Client: My target is a putative signal transducing protein from Gillisia, possibly just one domain of it: MNFITVFSTPNSFQIAIIRNLFDMEGIAYRIFDDVMNSAAGIAGLGNHGVRVQVSEDDYIKARYIIDKAEF

The starting minibinder is: SEAEEEFRRLLKIQKRFIQKFIKLIKKLRNAGVFDEEDAEEFLRILDEISNLIREFRKTRDPKILEKIESKLDELADIIRRLEEKYEEAN

The predicted pose of the binder on its target:
């Protein structure tokens, strides 16, 4: 099962919402906080942040859910 | 089944609350009255609901749906409080 990045954001509110939306749809996901980028950017860093991954099979559905959220 | 229909009904309500929350947070930030603690409580309750959703899918126990509905009532209260804060500032 290949997991690929569907969304990336430094905004923890968005991550929590995405996790819940994916749980509602039964989409399996993985959350990665890039430690190297986090160390370099701990002081309020721009576009590093957390990556959300889903399976290739769920990518289109996951992308649609993220787009409909209208962050 | 009746439990599955109720589950889908509760998920639709939850999605509506999430959509309201996203819009309301933007309004509060633009008005300069955003309270991070209320937003954090909303998100914590969402996480609790996520756990209940996963539990319902495993067990199909209708008592879990009662717990989800109770948590949605808590979300509704938070939304009302945030809406009142926005109205008072504008």
């Amino acid at each position: 099962m290949n997991f690929i990045t569907v969304f990336s954001t430094p905004n923890s509110f968005q991550i929590a919402i995405i996790r819940n939306l994916f749980d509602m749809e039964g989409i399996a996901y993985r959350i990665f906080d890039d430690v190297m980028n986090s160390a370099a950017g701990i002081a309020g860093l721009g576009n590093h942040g957390v990556r959300v991954q889903v399976s290739e099979d769920d990518y289109i559905k996951a992308r649609y859910i993220i787009d409909k959220a209208e962050f | 089944s009746e439990a599955e229909e109720e589950f889908r009904r509760l998920l639709k309500i939850q999605k509506r609350f999430i959509q309201k929350f996203i819009k309301l947070i933007k309004k509060l930030r633009n008005a300069g009255v955003f309270d991070e603690e209320d937003a954090e409580e909303f998100l914590r309750i969402l996480d609790e609901i996520s756990n209940l959703i996963r539990e319902f899918r495993k067990t199909r126990d209708p008592k879990i749906l009662e717990k989800i509905e109770s948590k949605l009532d808590e979300l509704a209260d938070i939304i009302r409080r945030l809406e009142e804060k926005y109205e008072e500032a504008n």

How does it sit?

Consultant: Every structure and binding outcome here is computed, not measured. Two binder helices lie against a mostly helical surface. On helix 1, binder L11, Q14 and K15 touch target M24, with Q14 also hydrogen bonding to target N20 and K15 forming a salt bridge to target E25. Binder I18, F21 and I22 cover a nonpolar patch of target I17, L21, A69 and F71, and binder K26 bonds to the backbone of target E70.

Binder F34, in a loop, joins A39 and L43 of helix 2 around target F13. Further along, binder L46, S50, I53, R54 and R57 follow target N20, D23 and M24. This design is our first reference, the best so far, to which mutations are applied.

Client: In the first round, which way does I22R+S50N move binding?

Consultant: Sharply downward, in the prediction. Binder I22 packs against target I17, A69 and F71, while binder S50 hydrogen bonds to target N20 and D23. The variant has no reliable placement. A charge in that nonpolar patch is a plausible cause, as is crowding by asparagine, but the two cannot be separated.

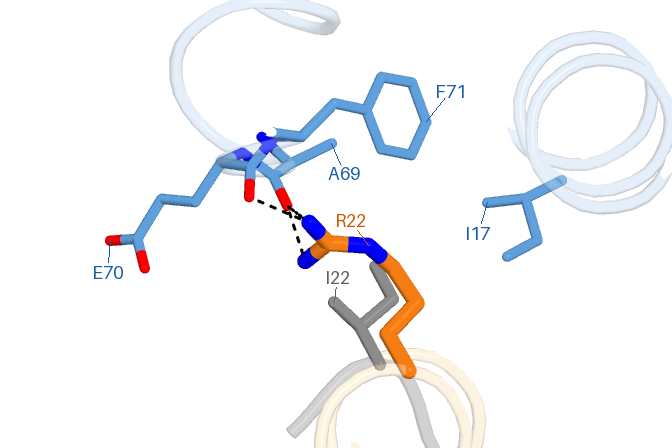
Binder I22R is shown with the old side chain gray, the new one orange, and target I17, A69, E70 and F71 blue. Throughout, dashed lines are the polar contacts of just the one model drawn; the text follows the consensus of the predictions, so the two can differ.

Client: Is I18P+R57N predicted to be the better binder?

Consultant: No, far worse, and its position is uncertain. In the reference, binder I18 rests on target L21, and binder R57 bonds to the backbone of target D23 and M24. Proline may disrupt helix 1, and asparagine may be too short to reach that backbone.

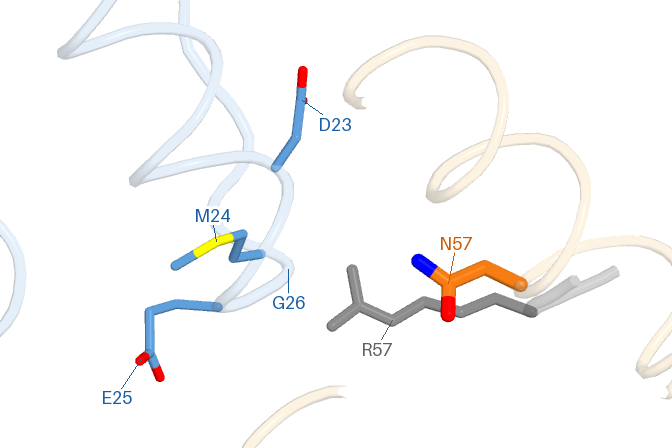
Binder R57N, with the variant laid onto the earlier pose, appears beside target D23, M24, E25 and G26.

Client: Does binding survive Q19R intact?

Consultant: Yes, predicted binding is about the same. Binder Q19, on helix 1, has no lasting contact, and arginine only grazes target K68. The position seems peripheral, and the mutation is not kept.

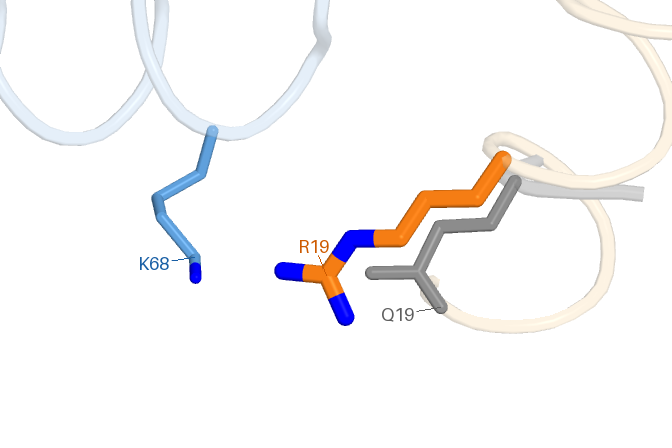
Binder Q19R is shown with target K68.

Client: Should I prioritize K15L+L46F+S50R?

Consultant: No, predicted binding falls steeply, and no dependable pose emerges. Leucine cannot keep binder K15's salt bridge to target E25. Binder L46 and S50 both sit against target N20, so two bulkier side chains may overcrowd the middle of the interface.

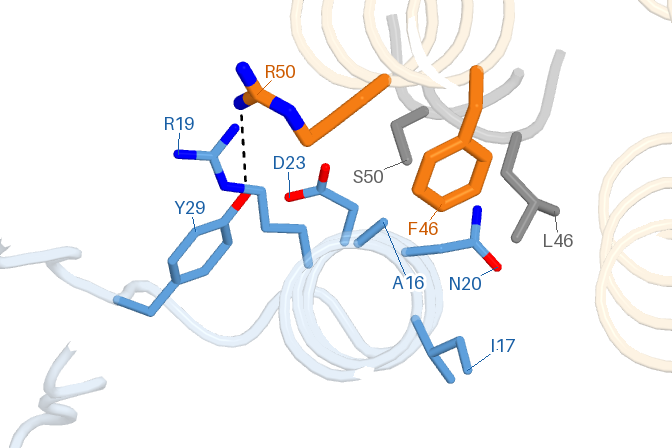
Binder S50R and L46F are drawn with target A16, I17, R19, N20, D23 and Y29.

Client: Does I18L+R29I+R57K retain, exceed or fall short of the reference's binding?

Consultant: It is predicted to fall short, with its placement unresolved. Binder R29, on helix 1, only brushes target N11 and F13. The other mutations look conservative, but leucine may fit target L21 differently, and lysine has fewer ways than arginine to bond to the target backbone.

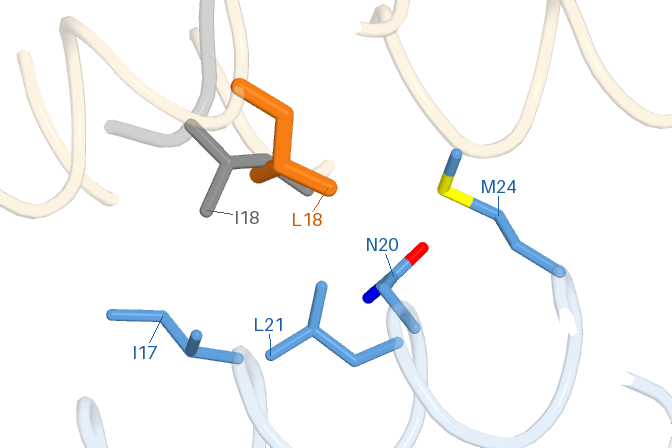
Binder I18L appears among target I17, N20, L21 and M24.

Client: Is E40F+R57Y likely to make the binder stickier?

Consultant: No, predicted binding is essentially unchanged. Binder E40, on helix 2, has no steady partner, whereas phenylalanine reaches target F13. Binder Y57 loses the backbone bond to target D23, keeps the one to M24, and lies against M24 and G26. Gains and losses may cancel, and the reference stays.

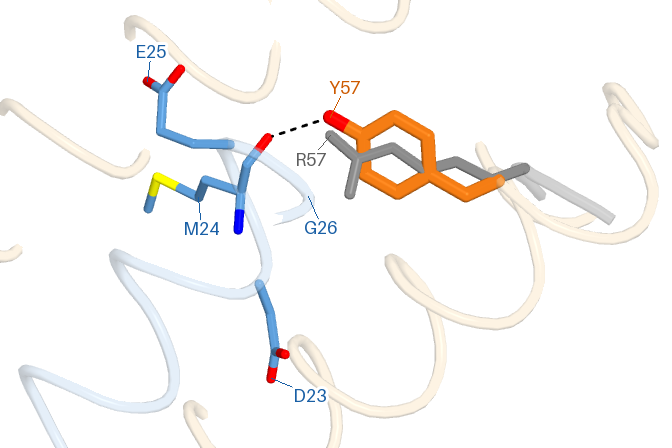
Binder R57Y is shown with target D23, M24, E25 and G26.

Client: Which way does binding go with K15H+A39L+L43I?

Consultant: Neither way, as modelled. Binder H15 still touches target M24 but lacks the salt bridge to E25. Binder L39 and I43 both stay on target F13, while positions 43 and 21 lose target I17. The F13 patch seems to tolerate some reshuffling of nonpolar side chains.

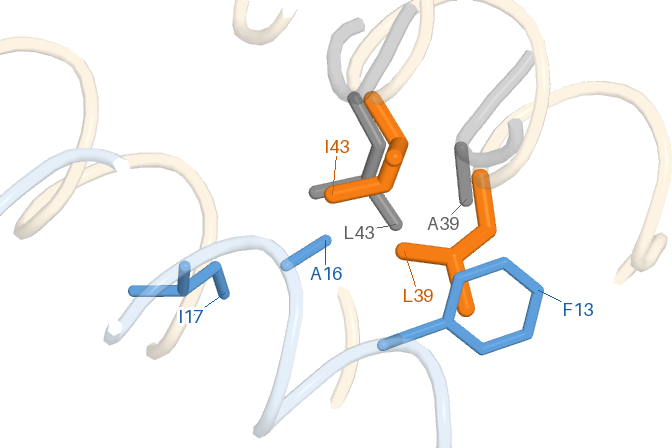
Binder L43I and A39L are drawn with target F13, A16 and I17.

Client: Is L43V+S50N+R57L the better binder?

Consultant: No, it is predicted worse, and its pose is unreliable. Valine shortens a side chain that touches target F13, A16 and I17. Asparagine may disturb serine's bonds to target N20 and D23, and leucine's side chain cannot replace arginine's hydrogen bonds. No single mutation can be blamed.

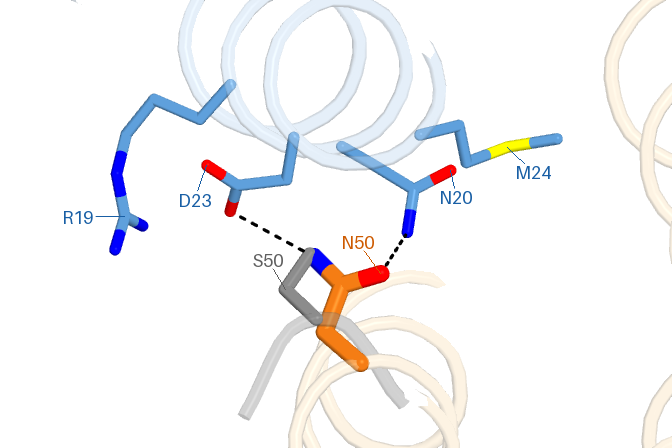
Binder S50N appears with target R19, N20, D23 and M24.

Client: Does binding come through L43M+R57W intact?

Consultant: No, it is predicted to weaken. Binder M43 keeps target F13 and A16 but loses I17, while binder W57 bonds to the backbone of target D23 and no longer M24. The L43I variant loses the same I17 contact without an overall penalty, so suspicion leans toward tryptophan, though this round does not isolate it.

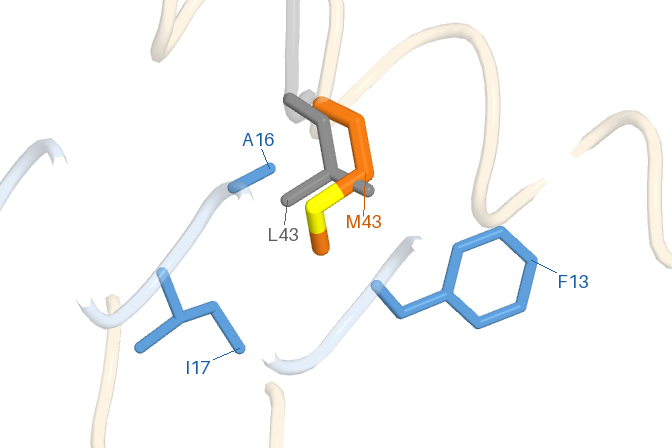
Binder L43M is shown beside target F13, A16 and I17.

Client: Does K26A+R57I deserve priority?

Consultant: No, expected binding drops a long way, with no trustworthy pose. Binder K26 and R57 hold the target backbone at separate sites, E70 and the D23 and M24 pair. Neither new side chain can donate a hydrogen bond, so both anchors are presumably lost.

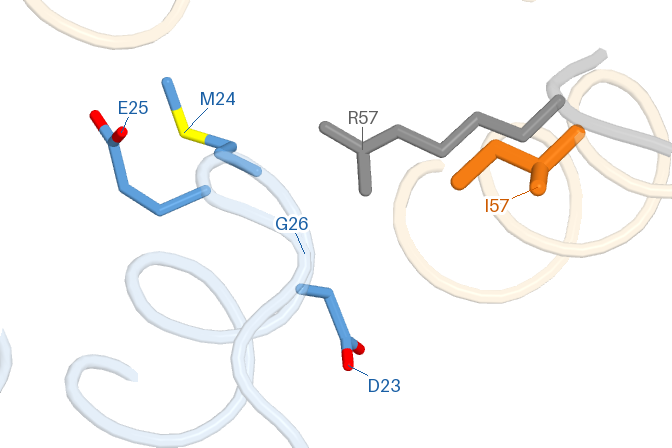
Binder R57I is drawn with target D23, M24, E25 and G26.

Client: Does K23R+L43V+A89S match, exceed or fall short of the reference?

Consultant: It exceeds it in predicted binding and becomes the new reference. Binder V43 keeps target F13 and A16 while giving up I17. Binder positions 23, on helix 1, and 89, on helix 3, make no steady contact before or after. A compact valine may let helix 2 settle better, but the contacts do not establish why the trio helps.

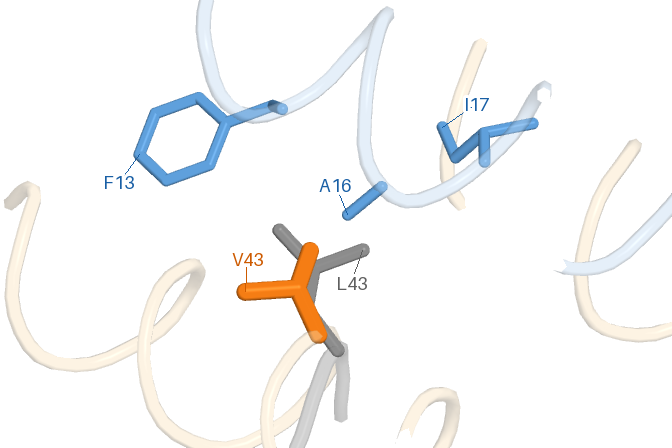
Binder L43V appears with target F13, A16 and I17.

Client: Is F21K+I22T+K26D likely to be stickier?

Consultant: No, it is predicted to be less sticky. Binder position 21 lets go of target I17, and T22 only skims it, losing target A69 and F71. Binder D26 leaves target E70 and F71 for glancing contact with target N11 and Q14. New contacts, including a salt bridge from binder R23 to target E70, apparently cannot make up for the lost packing.

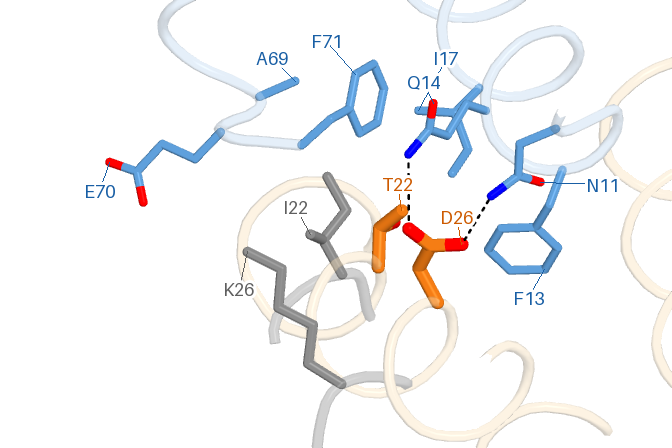
Binder I22T and K26D are shown with target N11, F13, Q14, I17, A69, E70 and F71.

Client: In which direction does K15L+L46Y+R57E take binding?

Consultant: Far downward by prediction, leaving no credible placement. Leucine removes the charge facing target E25, and tyrosine may be too large where binder L46 meets target I17 and N20. Glutamate cannot donate binder R57's bond to the target M24 backbone, and may be repelled by target D23 and E25.

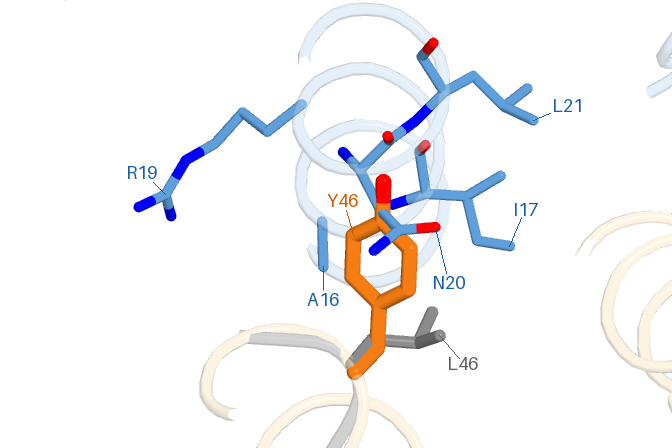
Binder L46Y, with the variant laid onto the earlier pose, is drawn with target A16, I17, R19, N20 and L21.

Client: Is E36P+E40I+R57A predicted to bind better?

Consultant: No, much worse. Binder positions 36 and 40, on helix 2, touch target F13 both before and after, but A57 loses arginine's hold on the target M24 backbone. That is the visible loss, although proline could also strain the helix.

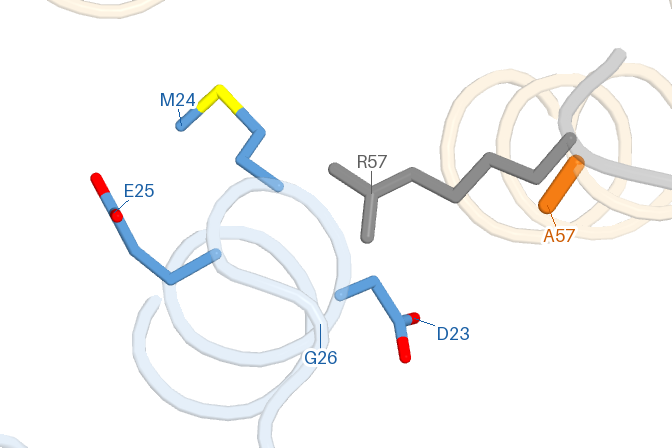
Binder R57A appears beside target D23, M24, E25 and G26.

Client: Does binding hold up under I25M+E40I?

Consultant: Yes, and it is predicted to improve, so both join the reference. Binder position 25, on helix 1, has no steady target contact either way. Binder I40 lies on target F13 as glutamate does, while binder E36 loses that contact. A nonpolar side chain plausibly suits the ring better, though M25 may contribute indirectly. This also suggests E40I is not the trouble in the previous round.

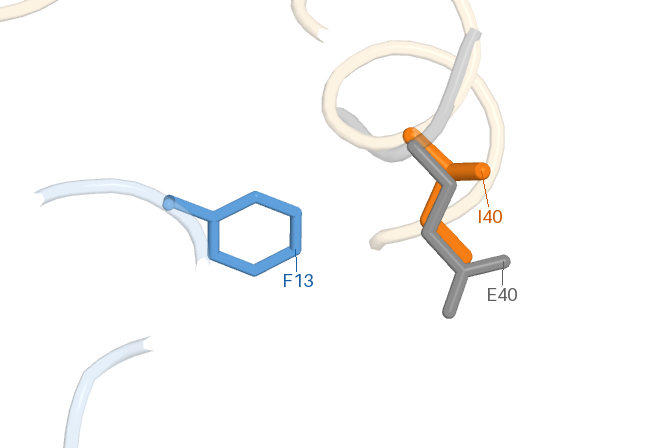
Binder E40I is shown with target F13.

Client: Should I put L11V+K26L+R57Q high on my list?

Consultant: No, computed binding falls heavily. Binder V11 still touches target M24, but L26 loses target E70 and F71, and Q57 keeps the backbone bond to target D23 without the one to M24. Again, weakening both anchors together looks costly.

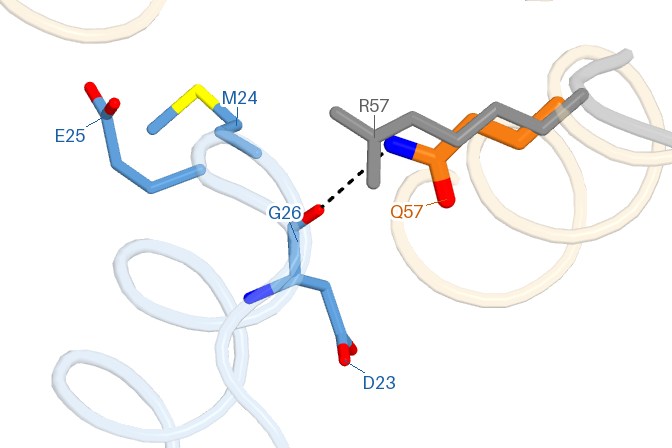
Binder R57Q is drawn with target D23, M24, E25 and G26.

Client: Does Q14N retain, exceed or fall short of the reference's binding?

Consultant: It is predicted to exceed it, and is carried forward. Binder N14 keeps glutamine's hydrogen bond to target N20 and its contact with M24. Binder I18 gains packing on target N20 and binder R54 on target D23, while binder K15 loses target M24 and E25. This mutation earns the credit alone, perhaps because the shorter amide allows a closer fit.

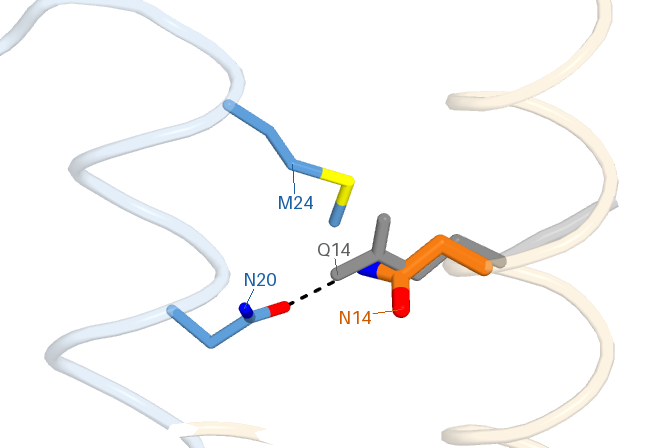
Binder Q14N appears with target N20 and M24.

Client: Is A39P likely to make it stickier?

Consultant: No, the prediction is about level, and it is not kept. Proline touches target F13 as alanine does, and may be tolerated because it sits early in helix 2. Binder R54 gains a hydrogen bond to target Y29, while binder S50 loses target D23.

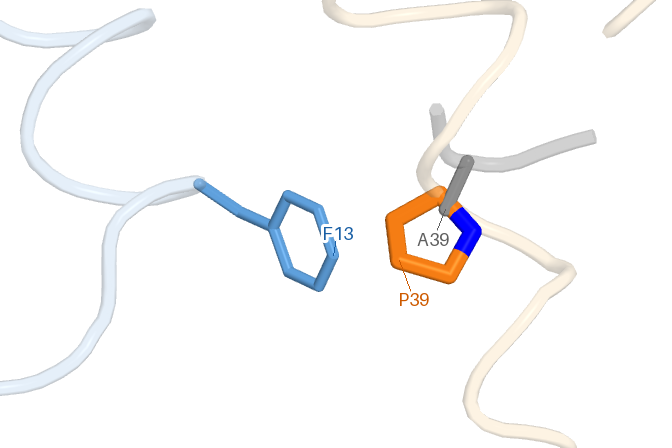
Binder A39P is shown beside target F13.

Client: Which design is best overall?

Consultant: The one carrying Q14N+K23R+I25M+E40I+L43V+A89S. It is predicted to bind far better than the start, with a confidently modelled interface: SEAEEEFRRLLKINKRFIQKFIRLMKKLRNAGVFDEEDAIEFVRILDEISNLIREFRKTRDPKILEKIESKLDELADIIRRLEEKYEESN

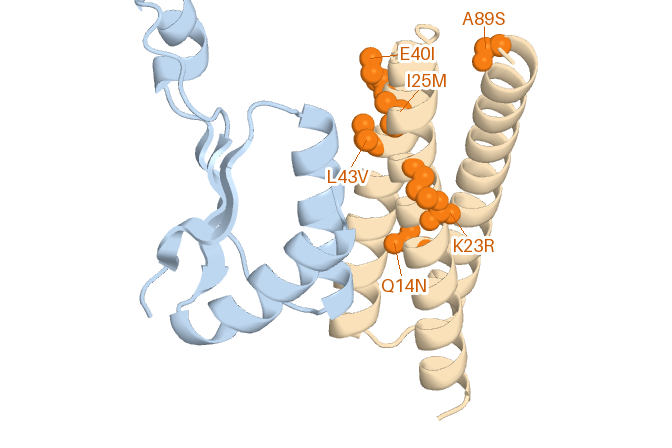
The whole final complex shows the target in pale blue and the binder in pale orange, with side chains that differ from the start as orange spheres.

Client: What does this target want from a binder?

Consultant: The predictions favor nonpolar cover on two patches. Binder F34, A39, I40 and a compact V43 surround target F13, while binder I18, F21 and I22 cover target I17, L21, A69 and F71.

Around target N20, they favor small hydrogen bonding side chains, binder N14 and S50, alongside L46. Binder L11 and I53 flank target M24, and binder D47 and R54 form salt bridges with target R19 and D23, respectively. The bridge to target E25 appears dispensable.

They also favor long hydrogen bond donors, binder K26 and R57, that reach the target backbone. Every variant replacing R57 fares worse except the one with tyrosine, though all carry other mutations. With that same caution, avoid polar or charged replacements at binder 21 and 22, extra bulk at 46 and 50, proline within helix 1, and losing both backbone anchors together.